# Minibinder against a DUF5615 family PIN-like protein: variant notes

The binder covers a surface built from three neighboring parts of the target. At its center is a β-strand rich in valine and isoleucine, with acidic residues among them. Beside it lies the short helix that ends the chain, finishing in a phenylalanine. At the margins are a helix carrying a histidine next to a tryptophan, and loops with a glutamine and aspartates. The surface is therefore greasy in the middle and mostly polar or negatively charged around it.

The target is a DUF5615 family PIN-like protein from Hymenobacter, and the sequence here may be only one domain of it. The binder is a 71-residue minibinder. The structures are models, and whether a mutation strengthens, weakens or preserves binding is a computed judgment, not a measurement.

Target sequence: MPEFLIDANLPKRLRFWHNESCIFLPDDEWHDSLVWNYAHAHNLTIVTKDGDFEKLALGSGPPVVIILCVGRASRQEMWSILQHWWAAARDASRQPDCRLVRIFPDCIEVVESASLIF

Starting binder sequence: MPRARPYSAIDPASLARGLFASYTIGPDGVVVRNRDGRVIAVFPARTARERRRIAAEIRRHIRRYLRRLAQ

This is the structural model for those sequences.
């Protein structure tokens, strides 16, 4: 069963995705609500460059969202960033209390459900 | 520049009041912030193994905190 839903705004041809259990969104015309509901129904973690999912992850999660906060990175730069940080982001996303992971060029940030109780 | 506090220096009252909001895993270590974005702990770590170990321990603290709230 797949674990990750790869948003259409991410390059499908990164070798990175071949090592993961992924579904690729077929195009970028899906509304965010459709993407969210699909991920929820199928227990998928959303992987995207689009920050619009951040509020949904913090307010309504699960699903967990992994956001690539990489700006105008080229495909080569994005591959390098994922080479460094994907394993840490993936491990964090698998934790029961995780809601959101942001991947930056030089770090990741993890937000847990504990921060949402108060 | 202030030195990172040891992991054991995380204030339990901060956890109990929900001051723990997020953590950042970077090349120089793990940084813990409260809901205001204020840094409340820094754990130095230069290897991926060390960063994973520290992140796992932070998650254990969060789980302990959540269990106490449920009681």
């Amino acid at each position: 069963m797949p674990e990750f839903l790869i948003d259409a705004n991410l390059p499908k041809r990164l070798r990175f995705w071949h090592n993961e259990s992924c579904i690729f969104l077929p195009d970028d015309e899906w509304h965010d609500s459709l993407v969210w509901n699909y991920a929820h129904a199928h227990n998928l973690t959303i992987v995207t460059k689009d920050g619009d999912f951040e509020k949904l992850a913090l307010g309504s999660g699960p699903p967990v969202v992994i956001i690539l906060c990489v700006g105008r990175a080229s495909r080569q730069e994005m591959w390098s960033i994922l080479q460094h940080w994907w394993a840490a982001a993936r491990d964090a996303s698998r934790q029961p209390d995780c809601r959101l992971v942001r991947i930056f060029p030089d770090c990741i940030e993890v937000v847990e459900s504990a921060s949402l109780i108060f | 520049m202030p030195r990172a506090r040891p992991y054991s220096a995380i204030d339990p009252a901060s956890l109990a009041r929900g001051l723990f909001a997020s953590y950042t895993i970077g090349p120089d270590g793990v940084v813990v912030r409260n809901r205001d974005g204020r840094v409340i702990a820094v754990f130095p770590a230069r290897t991926a193994r060390e960063r994973r170990r520290i992140a796992a321990e932070i998650r254990r603290h969060i789980r302990r905190y959540l269990r106490r709230l449920a009681q």

In the starting model, the binder's first strand pairs with the target strand. Backbone hydrogen bonds join binder Y23 to target V110 and binder I25 to target I108, while binder S22 hydrogen-bonds to target E109. On the binder's second helix, R63 forms a salt bridge with target D97, L66 sits against target A114 and I117, and L69 covers target F118. Binder P27 rests on target W85. This design is the first current lead.

## 1. Y23G and R63K

This variant combines Y to G at position 23, in the first strand, with R to K at position 63, on the second helix. Predicted affinity is lower, so the starting design remains the current lead. In the lead, Y23 lies against target V110 and E112, and R63 bonds to target Q95 and D97. The variant's modelled pose is too uncertain to show what replaces those contacts. Glycine has no side chain to cover the strand, which may contribute, but the two mutations are not separated.

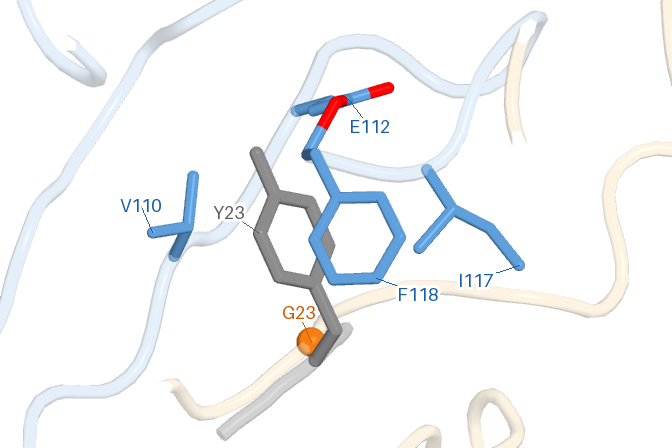
Y23G in close-up, with the old side chain in gray, the new one in orange, and target residues V110, E112, I117 and F118 in blue. Each close-up shows one of several predicted models, with close polar atoms joined by dashes; the discussion ignores those that don't recur across predictions.

## 2. Y23T and L66W

Here Y becomes T at position 23, and L becomes W at position 66 on the second helix. The pair is predicted to destabilize the complex, and the lead is unchanged. Y23 spans target V110 and E112, while L66 sits against target A114 and I117. Threonine is much smaller than tyrosine and tryptophan much larger than leucine, so either change of size could disturb the fit. No reliable pose is available to tell them apart.

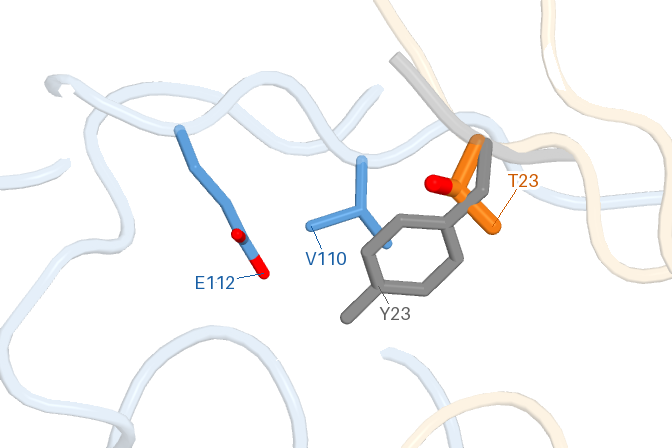
Y23T in close-up, with target residues V110 and E112.

## 3. R35K

Position 35 lies in a binder loop near the end of the target chain, and this variant changes R to K there. The mutation is predicted to be tolerated: affinity comes out about the same, and the current lead stays in place. The R35 side chain hydrogen-bonds to the backbone of target A114, whereas K35 makes no lasting contact with the target. The positive charge is kept, but the bond is not, which suggests that this bond adds little to the modelled binding.

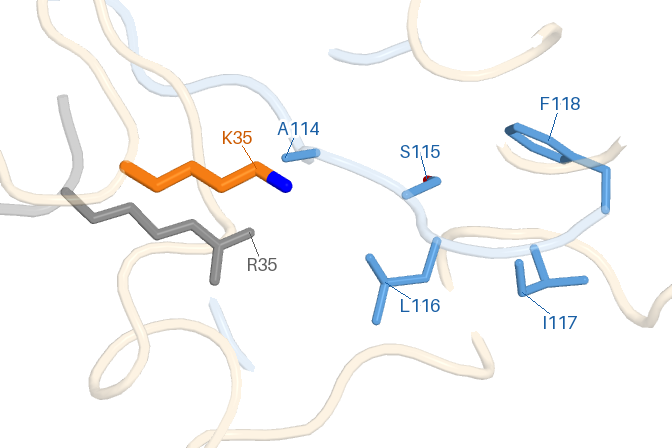
R35K in close-up, with target residues A114, S115, L116, I117 and F118.

## 4. L19G and P27R

Two loop positions change together: L to G at position 19 and P to R at position 27. Predicted affinity is higher, and the variant becomes the current lead. Position 19 has no steady target contact before or after. Position 27 rests on target W85 in both models. Arginine's longer, charged side chain may suit this partly polar edge better than proline, but the contacts do not show how much each mutation contributes.

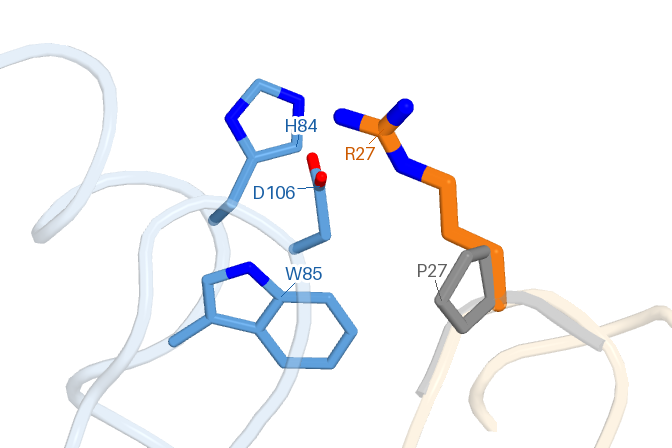
P27R in close-up, with target residues H84, W85 and D106.

## 5. S22D and I25A

Both mutations fall in the binder's first strand: S to D at position 22 and I to A at position 25. Together they are predicted to be severely damaging, and the lead from variant 4 is retained. S22 hydrogen-bonds to target E109 and also touches V111, while I25 covers target I108 and shares a backbone hydrogen bond with it. The new pose is not trustworthy enough for a contact-by-contact comparison. Alanine offers less nonpolar surface than isoleucine, and aspartate brings a negative charge near E109, so either mutation could be involved.

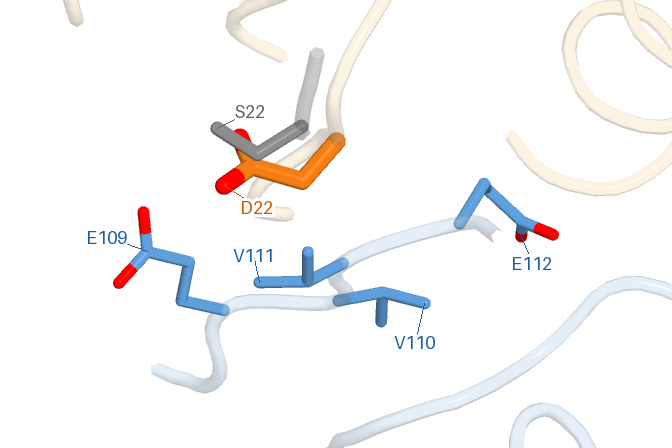
S22D in close-up, with the variant laid onto the earlier design's pose and target residues E109, V110, V111 and E112 shown.

## 6. A21S

A to S at position 21 changes the start of the binder's first strand. The predicted effect is neutral, and the lead does not change. A21 sits against target S115. In the variant, S21 instead forms a backbone-to-backbone hydrogen bond with target E112, and binder R59 also moves against E112. Serine is nearly as small as alanine, so the mutation adds little side chain to cover the target, which fits the lack of a clear gain.

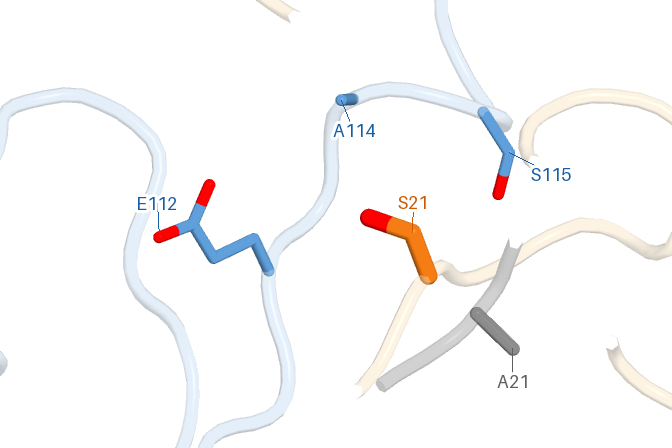
A21S in close-up, with target residues E112, A114 and S115.

## 7. Y23F and R59A

This variant swaps Y for F at position 23 and R for A at position 59 on the second helix. It is expected to hurt binding, and the current lead is kept. F23 preserves the backbone hydrogen bond with target V110 and the contacts with V110 and E112. At position 59, arginine lies against target Q95, while alanine only grazes E112. Elsewhere, binder R52 gains a salt bridge with target D91 and R63 moves against D97, yet the overall prediction is still worse. Losing the long R59 side chain is a plausible cause, though the loss of tyrosine's hydroxyl cannot be excluded.

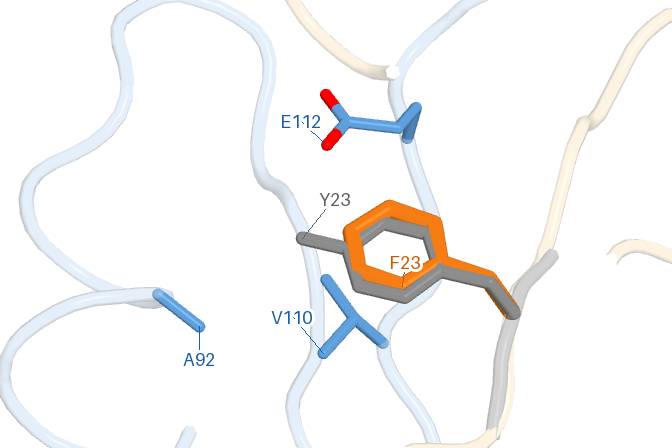
Y23F in close-up, with target residues A92, V110 and E112.

## 8. S22R and I25T

Two strand positions change again, S to R at position 22 and I to T at position 25. Predicted affinity is lower, and the lead stays as it is. The starting contacts are S22 with target E109 and V111, and I25 with target I108. The variant gives no dependable pose. Arginine's charge is opposite to that of E109, but that does not yield a net benefit here. Threonine is more polar than isoleucine and may be a poorer match for I108, although the pair leaves this unresolved.

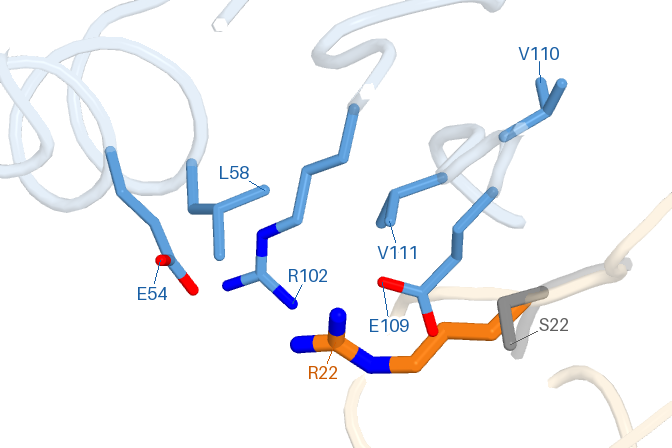
S22R in close-up, with target residues E54, L58, R102, E109, V110 and V111.

## 9. S22P and Y23F

Neighboring residues change in this variant: S to P at position 22 and Y to F at position 23. The predicted effect is strongly negative, and the current lead is untouched. Both residues belong to the strand that pairs with the target, S22 next to E109 and V111, Y23 bonded through its backbone to V110. The variant's placement is uncertain. Proline generally fits poorly within a β-strand, so it may disrupt the pairing, but the separate effect of Y23F remains unknown.

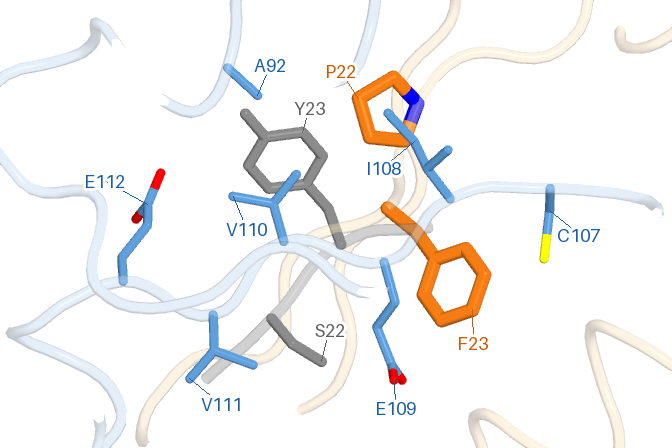
Y23F and S22P in close-up, with target residues A92, C107, I108, E109, V110, V111 and E112.

## 10. L66I

At position 66, on the second helix, L is replaced by I. The mutation is predicted to be tolerated, with little change in affinity, and the lead carries on unaltered. L66 lies against target D97 and A114, while I66 only brushes S115. Binder R63 gains a salt bridge with D97 in the same model. Leucine and isoleucine are similar in size and both nonpolar, which may explain why the exchange costs little.

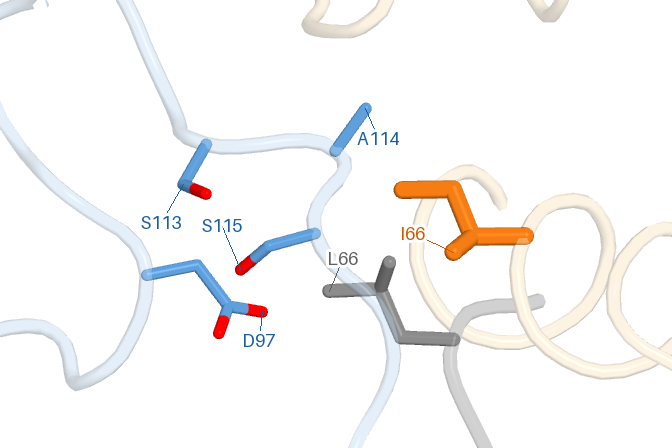
L66I in close-up, with target residues D97, S113, A114 and S115.

## 11. I25V

I to V at position 25 is a small, single mutation in the binder's first strand. It is nevertheless predicted to be damaging, so the lead keeps I25. Both side chains sit against target I108, and both models retain the backbone hydrogen bond there. The listed contacts are the same, but valine is slightly smaller than isoleucine. A little lost nonpolar coverage is a reasonable inference.

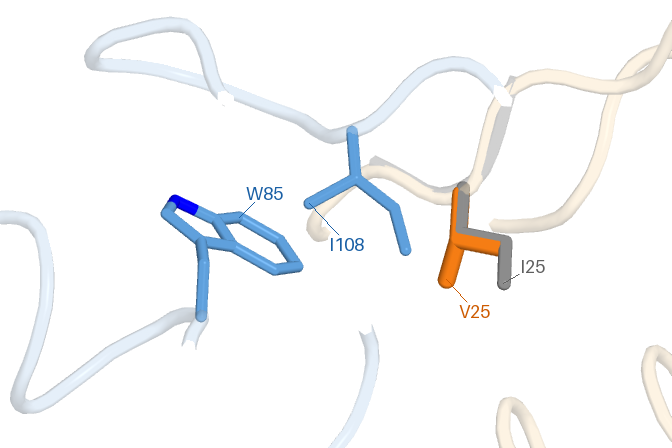
I25V in close-up, with target residues W85 and I108.

## 12. R35Y

The loop residue at position 35 now changes from R to Y. Predicted affinity is about the same, and the current lead remains. In this lead's model, R35 only skims target S115 and F118, and Y35 has no steady contact at all. Binder R63 forms a salt bridge with target D97 in the variant. With so little contact at position 35 to begin with, a neutral result is unsurprising.

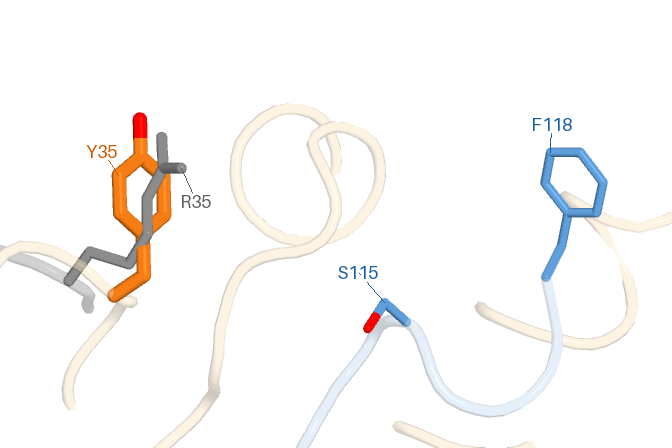
R35Y in close-up, with target residues S115 and F118.

## 13. V32P and D36E

This variant joins V to P at position 32, in the binder's second strand, with D to E at position 36, in a loop. The pair is predicted to be advantageous and becomes the current lead. Neither position has a steady target contact before or after. The benefit may come from the binder's own fold, but the contacts do not explain it or assign it to one mutation.

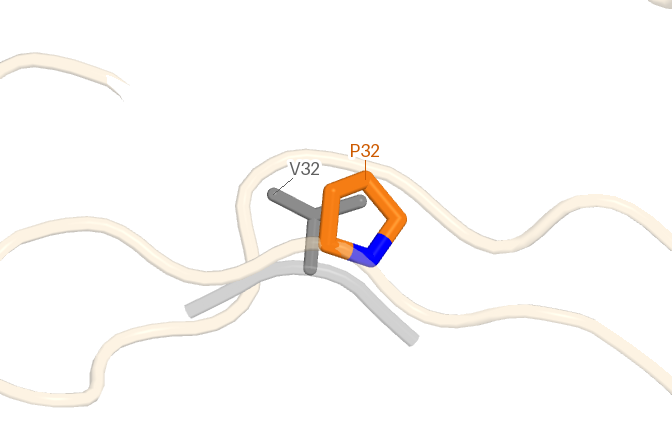
V32P in close-up, with no target residue close enough to be drawn.

## 14. S14R

S to R at position 14 alters the binder's first helix, away from any steady target contact. The variant is predicted to stabilize the complex and is carried forward as the lead. R14 does not touch the target either, but contacts shift elsewhere. Binder A16 now meets target F118, S22 hydrogen-bonds to E109, and T24 lies against E109. In exchange, A21 leaves S115, T24 leaves C107, and the R35 side chain gives up its bond to the backbone of I117. Why a remote arginine would favor this arrangement is not clear from the contacts.

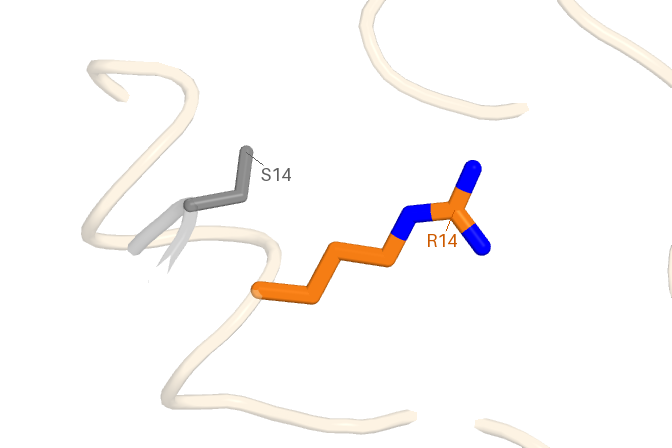
S14R in close-up, with the old binder laid onto the new pose and no target residue close enough to be drawn.

## 15. F43Y and H61R

Two mutations away from the direct interface are combined: F to Y at position 43, in a loop, and H to R at position 61, on the second helix. Predicted affinity is higher, and this becomes the current lead. Neither position steadily touches the target in either model. The only listed change is a loss, as the R35 side chain no longer hydrogen-bonds to the backbone of target F118. The contacts therefore offer no explanation for the improvement, and the two contributions cannot be divided.

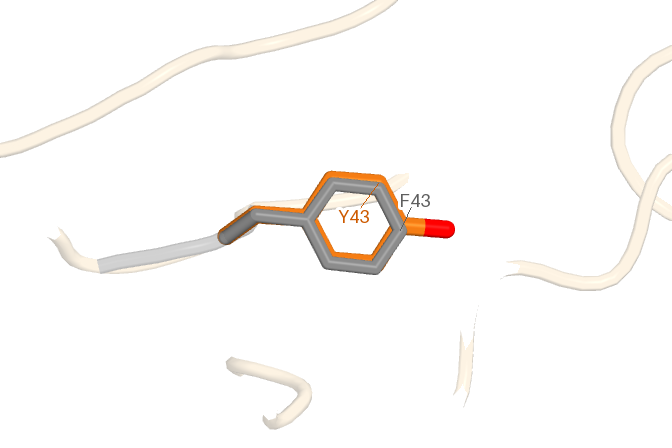
F43Y in close-up, with no target residue close enough to be drawn.

## 16. S8A

S to A at position 8 changes a binder loop that has no steady target contact. The modelled effect is neutral, and the lead is unchanged. A8 makes no steady contact either. Binder R27 does come to rest on target H84, but this added contact brings no clear predicted benefit.

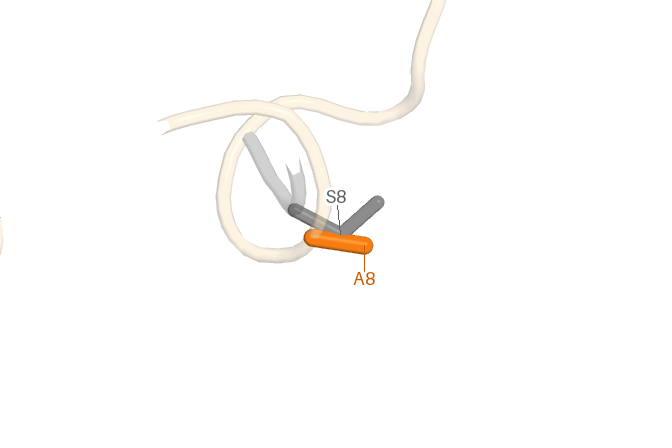
S8A in close-up, with no target residue close enough to be drawn.

## 17. R27W and I62V

Here R becomes W at position 27, in a loop, and I becomes V at position 62, on the second helix. The combination is predicted to be neutral, so R27 and I62 stay in the lead. R27 hydrogen-bonds to target H84 and lies on W85, whereas W27 covers H84, W85 and D106. I62 barely reaches target L116, and V62 has no steady contact. Binder R52 also moves against target A88, close to the like-charged R90. Wider aromatic contact may be offset by the lost hydrogen bond, though the second mutation clouds the comparison.

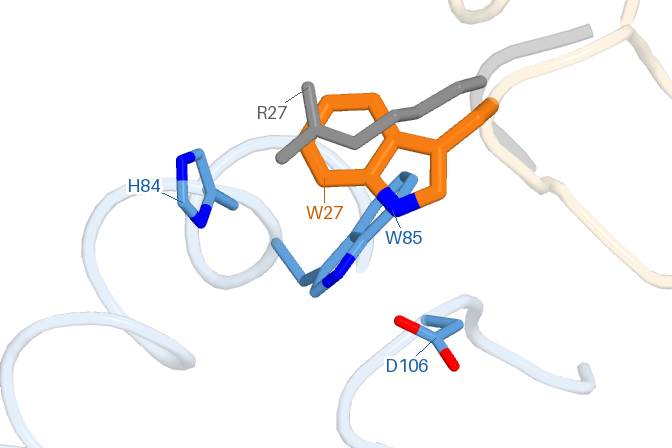
R27W in close-up, with target residues H84, W85 and D106.

## 18. T24Y

In the first strand, T to Y at position 24 introduces a much larger side chain. The mutation is predicted to destabilize the complex, and T24 is retained. T24 lies against target E109. Y24 keeps that contact and adds C107, so the listed contacts do not account for the loss. The bulk of tyrosine may strain the fit, but the model does not establish this.

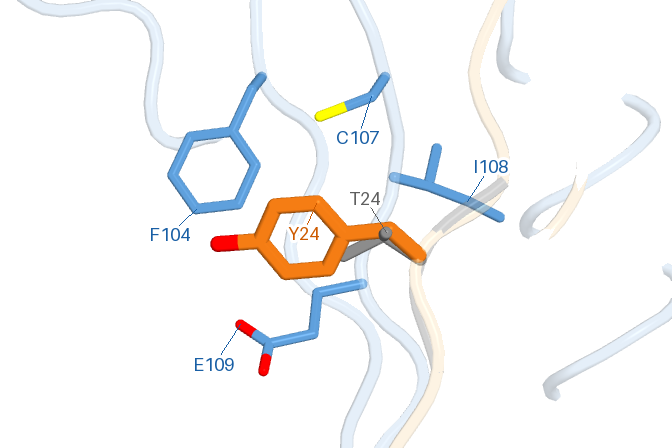
T24Y in close-up, with target residues F104, C107, I108 and E109.

## 19. A21Y

A to Y at position 21 places a large aromatic residue at the start of the binder's first strand. It is predicted to be advantageous, and the variant takes over as the lead. A21 has a backbone-to-backbone hydrogen bond with target E112. Y21 instead covers target V111 and L116, and its backbone hydrogen-bonds to S115. Nearby, binder F20 leaves E112 for S115 and F118, while R59 moves against E112. The larger aromatic surface probably suits the nonpolar V111 and L116.

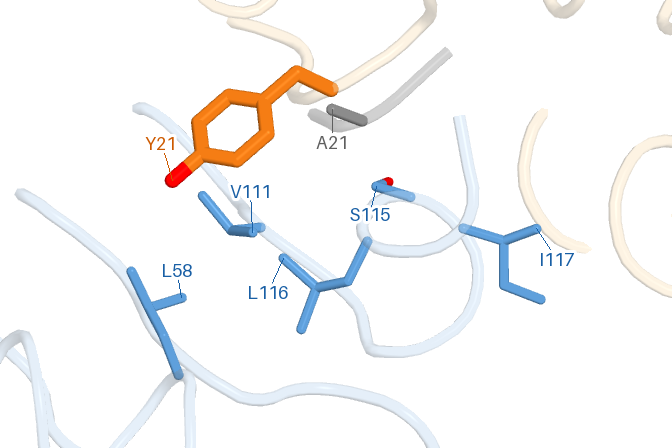
A21Y in close-up, with target residues L58, V111, S115, L116 and I117.

## The final design

The last variant is the overall best, with predicted affinity far higher than that of the starting design. It carries S14R, L19G, A21Y, P27R, V32P, D36E, F43Y and H61R.

Final binder sequence: MPRARPYSAIDPARLARGGFYSYTIGRDGVVPRNREGRVIAVYPARTARERRRIAAEIRRRIRRYLRRLAQ

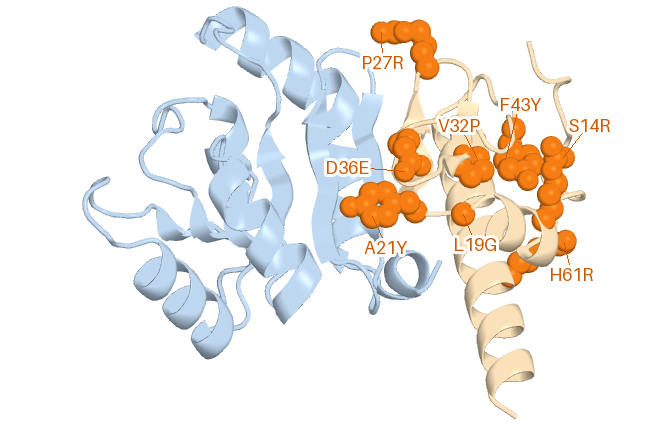
The whole final complex, with the target in pale blue, the binder in pale orange, and side chains that differ from the start shown as orange spheres.

## What this target wants from a binder

The predictions favor a binder strand that pairs with target residues 108 to 112 and presents a different kind of side chain at each position. Position 25 favors isoleucine against I108: valine alone is worse, and the variants with alanine or threonine also lose, though each carries a second mutation. Position 21 favors a large aromatic over V111 and L116, while serine merely matches alanine.

Position 23 is best left as tyrosine beside V110. Glycine, threonine and phenylalanine all appear in losing variants, but never alone, so its exact importance is uncertain. Serine at position 22 suits E109 better than the aspartate, arginine or proline variants do, with the same caution. At position 24, threonine is favored over bulky tyrosine.

On the second helix, long, positively charged side chains fit the surroundings. In the final model, R59 bridges to E112 and R63 to D97. Variants that replace either one do worse, but always alongside a change at Y23. Position 66 needs a nonpolar side chain of moderate size: isoleucine is tolerated, while tryptophan appears only in a losing pair.

The loops are more forgiving. Arginine at position 27 works well near H84 and W85, and position 35 accepts lysine or tyrosine. Several predicted gains come from positions that never touch the target, so residues outside the interface deserve attention too. The main things to avoid are trimming I25, putting proline or an acidic residue at position 22, and assuming that more contact always means tighter predicted binding.